Scientist: A glutamate on one of the target's helices meets both a lysine and an arginine of the starting nanobody. The target is a bacterial AMMECR1 domain-containing protein.

Target sequence: MQGKQEDAYVALARRTVEEYVRTGRQIPVPDDLPEEMYEERAGAFVSIKIKIKPAEVATDGNNYNAQSESSLRLRGCIGTIRAVQSCIAQEIIHNAVSAAVKDPRFEPIVREELDRLVISVDILGDMEPIQSEAQLDVARYGVVVTNGYRRGLLLPNLEGVDTVEEQVAIAKQKAGIGLQEDVQMERFEVVRHS

Starting nanobody: EVQLQASGGGLVQAGGSLRLSCAASGSDVRVFGWAWYRQSPGKERELVAKSVASLIRLADSVKGRFTISNDAAKNTVDLQMNSLKPEDTAVYYCNALAATAEAVPDDADGVWGQGTQVTVSS

How should I read the results?

Colleague: Structures and outcomes are all computed, and no experiment confirms them. That glutamate is E166, paired with binder K50 and R57. Numbering is sequential along each chain, without an antibody scheme. Each round is compared with the parent, the best design so far.

Scientist: What about F to L at position 32 in CDR1, with P to F at 105 and D to G at 106 in CDR3?

Colleague: The prediction is about level, so the parent stays. L32 keeps phenylalanine's contacts with target I170, Q173 and K174. The CDR3 pair only grazes the target, before and after, and the pose shifts, costing R57 its salt bridge.

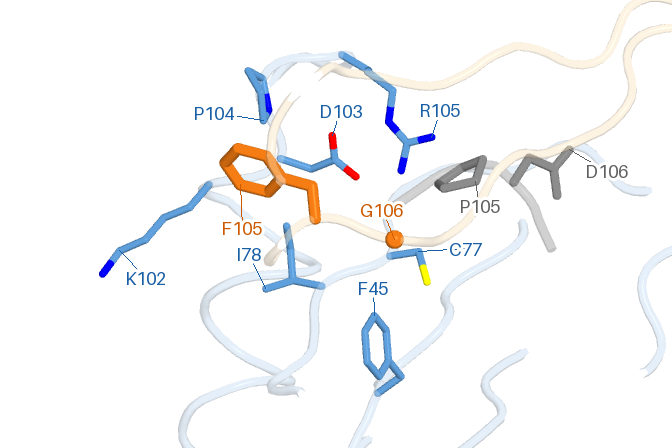
P to F at 105 and D to G at 106 near target F45, C77 and I78, with old side chains gray, new ones orange and target residues blue. Throughout, dashed lines are the polar contacts of just the one model drawn; the text goes by what most predictions agree on, which may be fewer bonds.

Scientist: And K to D at position 50 in CDR2, with D to H at 109 in CDR3?

Colleague: A predicted loss, and both are dropped. K50 forms salt bridges with target D162 and E166 and hydrogen-bonds to the G160 backbone, while D109 pairs with target K49. Aspartate facing two acids plausibly repels them, but the variant has no reliable pose to show it.

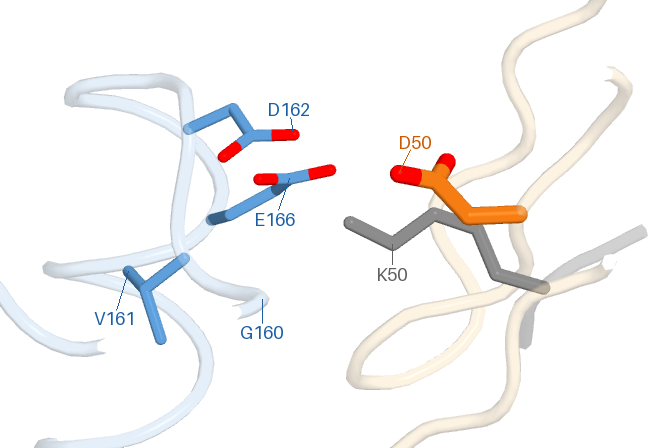
K to D at 50, with target G160, D162 and E166.

Scientist: Next, V to E at position 29 in CDR1 and D to W at 106?

Colleague: No predicted difference to speak of, so neither stays. Both original residues brush target R105. E29 makes no lasting contact, while the large W106 rests against target F45 and L153. Binder Y93 and T100 lose packing, which may offset that.

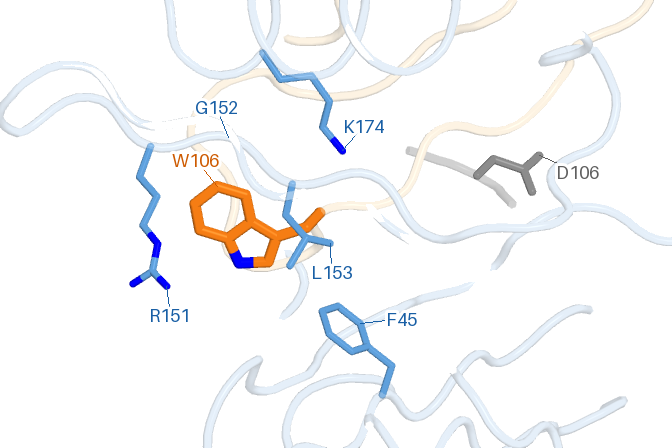
D to W at 106, with target F45, L153 and K174.

Scientist: Within CDR3, L to Y at position 97 and D to E at 106?

Colleague: That pair is expected to hurt and is discarded. L97 lies lightly against target E159, G160, V161 and I170, where a ring might not fit. The variant's placement is too uncertain to blame either change.

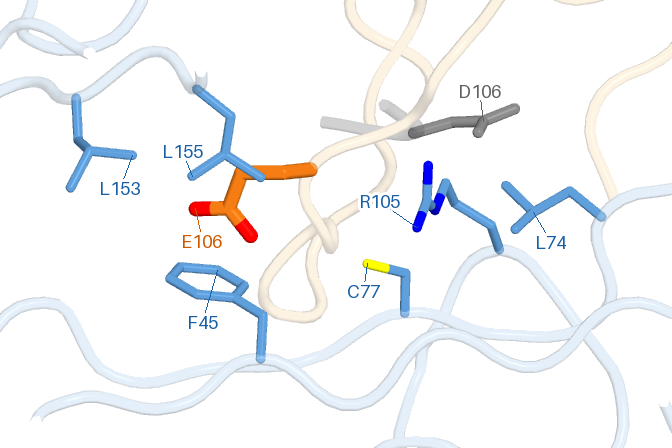
D to E at 106, laid onto the parent's pose, with target F45, C77 and R105.

Scientist: How about R to Y at position 30 in CDR1, F to Q at 32 and D to V at 106?

Colleague: The parent stays, because this is a predicted loss. R30 and D106 have only glancing contacts, but F32 packs against the target helix carrying I170. Polar glutamine may cover it poorly, though no dependable pose emerges to check.

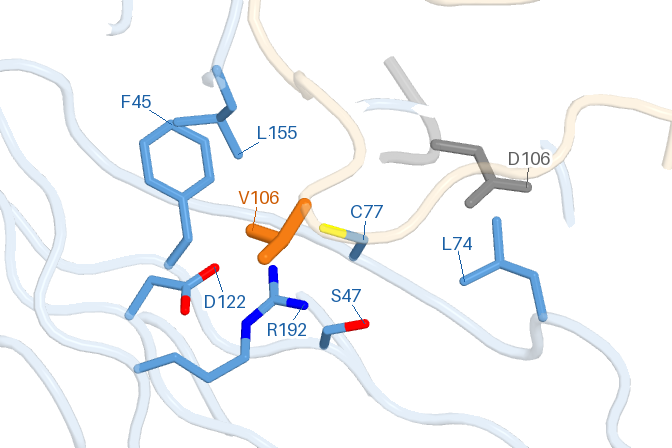
D to V at 106, laid onto the parent's pose, with target F45, L74 and C77.

Scientist: Suppose F to I at position 32 comes with L to F at 97?

Colleague: They are expected to hurt, and neither is kept. Both sites border target I170 and both remain hydrophobic, so shape may be the trouble. The new contacts cannot be modelled with confidence.

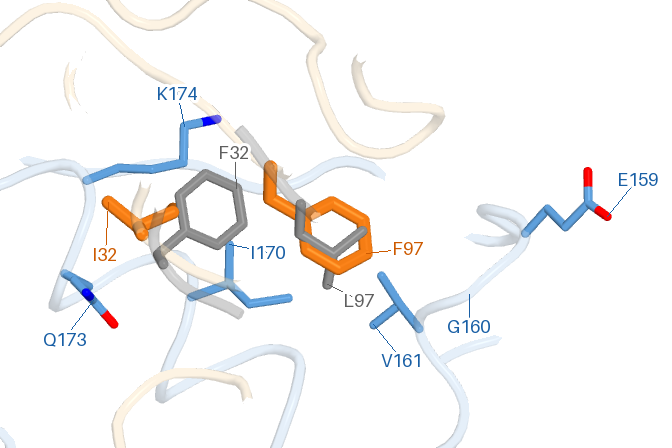
F to I at 32 and L to F at 97, with target V161, I170 and K174.

Scientist: What does A to I at position 108 in CDR3 do?

Colleague: It brings a predicted gain and makes the new parent. Alanine skims target L158 and E159, whereas the longer isoleucine packs against L154 on a target strand, probably burying more nonpolar surface. The pose also moves: binder E1 gains a salt bridge with target R73, and binder R30 a hydrogen bond to the Q173 backbone.

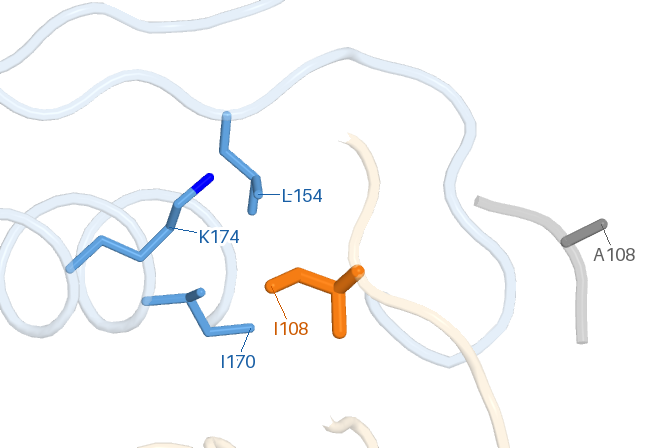
A to I at 108, with target L154, I170 and K174.

Scientist: Then L to S at position 55 in CDR2, P to I at 105 and D to I at 109?

Colleague: The predicted result is a draw, so I108 remains the only retained change. Little serine gives up leucine's packing on target E165 and E166. I105 keeps target F45 and trades L153 for I81, while I109 firms up a faint contact with target L74. These may cancel out.

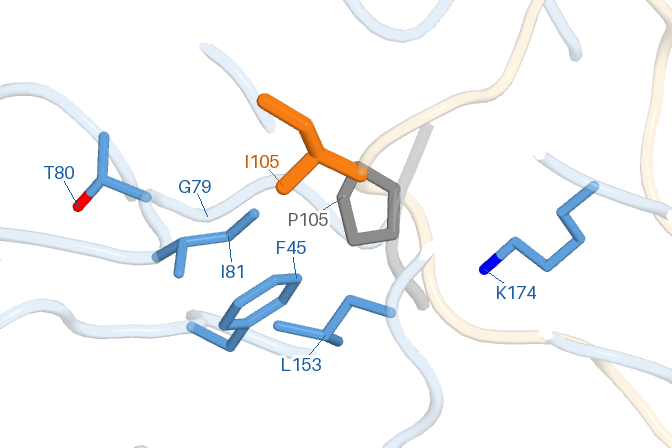
P to I at 105, with target F45, I81 and L153.

Scientist: And P to F at position 105 alone?

Colleague: It is expected neither to help nor to hurt, and proline stays. In this parent, proline packs against target F45 and L153. Phenylalanine keeps only F45, so its larger ring apparently adds little.

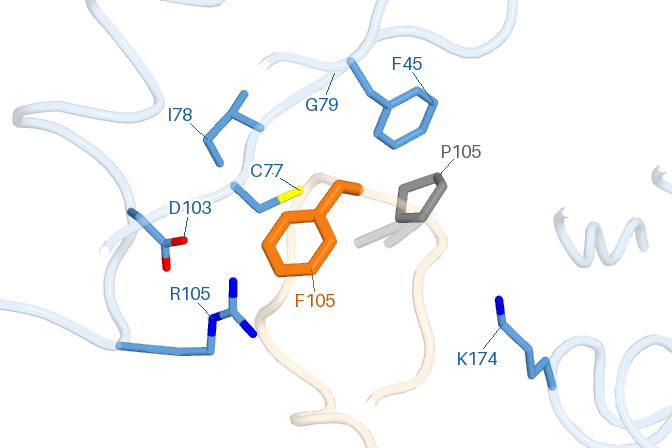
P to F at 105, with target F45, C77 and I78.

Scientist: What of F to N at position 32 with P to M at 105?

Colleague: A predicted loss, which is not carried forward. N32 hydrogen-bonds to target Q173 and still touches I170, but no longer packs on Q173 or K174. M105 leaves target F45 and L153 for I78 and R105. Either loss of nonpolar packing could outweigh the new contacts.

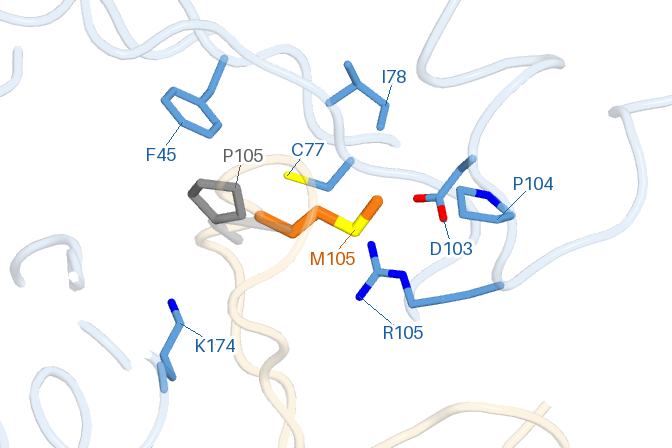
P to M at 105, with target F45, I78 and R105.

Scientist: In CDR3 again, D to G at position 107 and G to N at 110?

Colleague: Together they are expected to help, and both enter the parent. G107 gives up a salt bridge with target R192 and only grazes K174. Position 110, previously without steady contact, now packs on target E159 and hydrogen-bonds to its backbone. Glycine's flexibility may allow the accompanying shift in pose, but the credit cannot be divided.

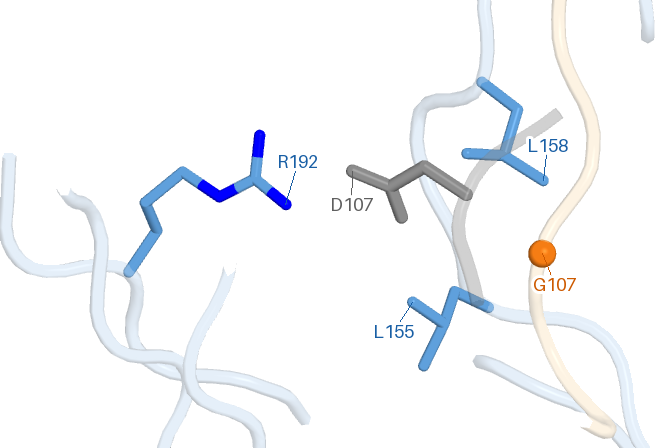
D to G at 107, with target L155, L158 and R192.

Scientist: How about F to L at position 32, with A to G at 99 and T to A at 100 in CDR3?

Colleague: The predicted gain is large, and all three are kept. L32 holds the same helix residues as phenylalanine. Positions 99 and 100 have no stable contact in the parent, but G99 now brushes target R105, and A100 packs on P104 and R105. Smaller residues may let that target loop approach, since binder E1 and D28 also engage it in the shifted pose. No change is tested alone here.

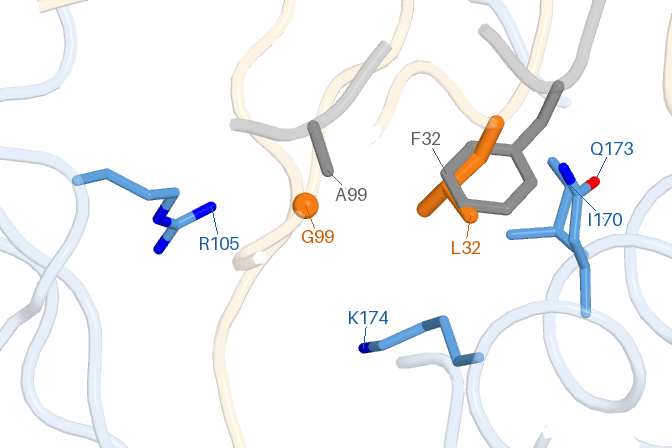
F to L at 32 and A to G at 99, with target R105, I170, Q173 and K174.

Scientist: And A to G at position 53 in CDR2?

Colleague: Predicted binding is essentially unchanged, so alanine stays. It only skirts target A169 and Q173, and glycine skirts Q173 and L179. The methyl group seems to contribute little.

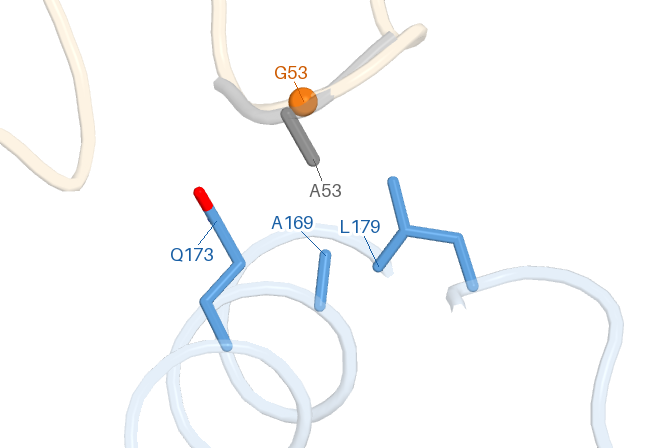
A to G at 53, with target A169, Q173 and L179.

Scientist: What about R to H at position 57 in CDR2, A to D at 100 and D to I at 109?

Colleague: That set gives a large predicted loss and is discarded. Histidine, shorter and mostly neutral, loses arginine's salt bridges with target D162 and E166. D100 keeps target R105 but loses P104, and binder E1 and D28 let go of that loop as the pose shifts. Position 109 touches target L74 either way, so the other two changes are likelier causes.

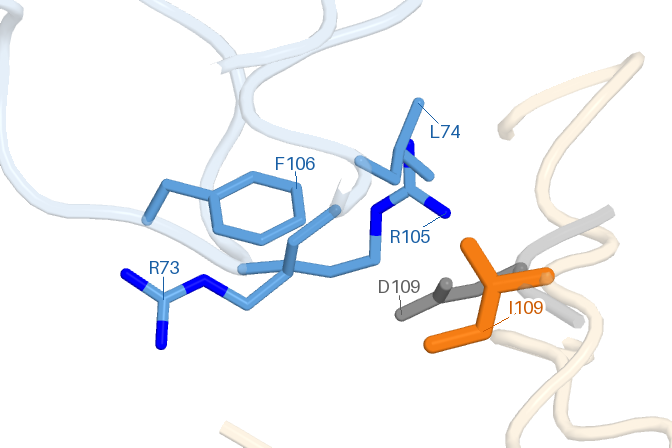
D to I at 109, with target R73, L74, R105 and F106.

Scientist: And D to N at position 28 in CDR1, L to I at 55 and P to F at 105?

Colleague: They come out about even in the prediction, leaving the parent in place. N28 adds a hydrogen bond to the backbone of target P104, and I55 keeps leucine's contacts. F105 retains the backbone bond to target G79 and adds packing on F45, I81 and R151. Binder R57 loses its E166 bridge, perhaps offsetting those additions.

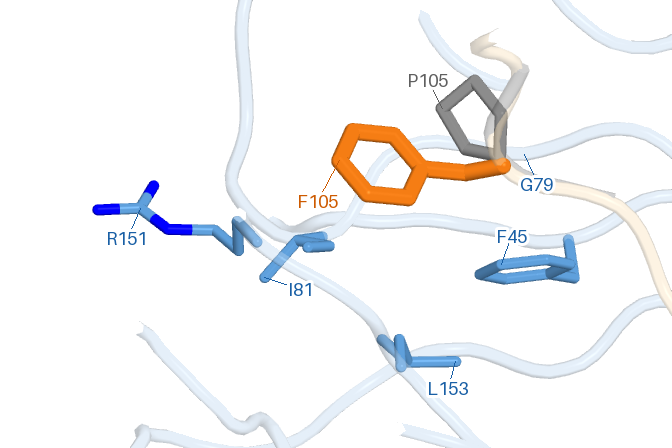
P to F at 105, with target F45, G79, I81 and R151.

Scientist: Which design is best overall?

Colleague: The one carrying L32, G99, A100, G107, I108 and N110, a large predicted gain over the start, with a confidently modelled interface.

Its sequence: EVQLQASGGGLVQAGGSLRLSCAASGSDVRVLGWAWYRQSPGKERELVAKSVASLIRLADSVKGRFTISNDAAKNTVDLQMNSLKPEDTAVYYCNALAGAAEAVPDGIDNVWGQGTQVTVSS

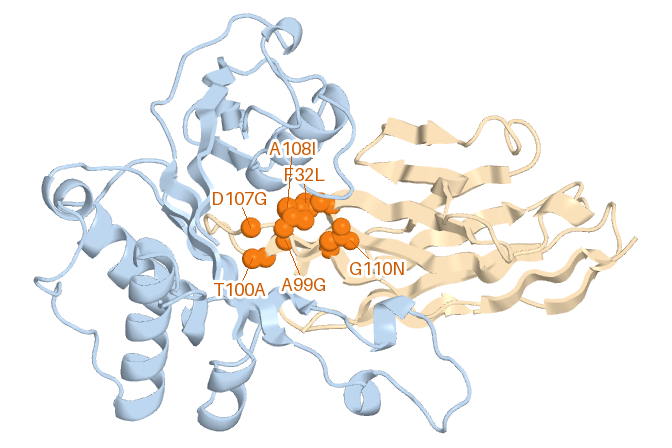
The whole final complex, with the target pale blue, the binder pale orange and side chains that differ from the start as orange spheres.

Scientist: So what does this target want from a binder?

Colleague: The predictions favor long, positive side chains at binder positions 50 and 57, facing target D162 and E166. They favor leucine or phenylalanine at 32 against the I170 helix, and isoleucine at 108 against target L154, the only gain traced to a single change. Small residues at binder 99 and 100 appear to suit the target's P104 and R105. Glycine at binder 107 bonds to the backbone of target C77, and asparagine at 110 to that of E159.

Extra bulk at binder 105 brings no predicted benefit. Avoid removing the positive charges at 50 and 57, and be wary of polar residues at 32, rings at 97 and aspartate at 100, though each of those warnings comes from changes made in combination.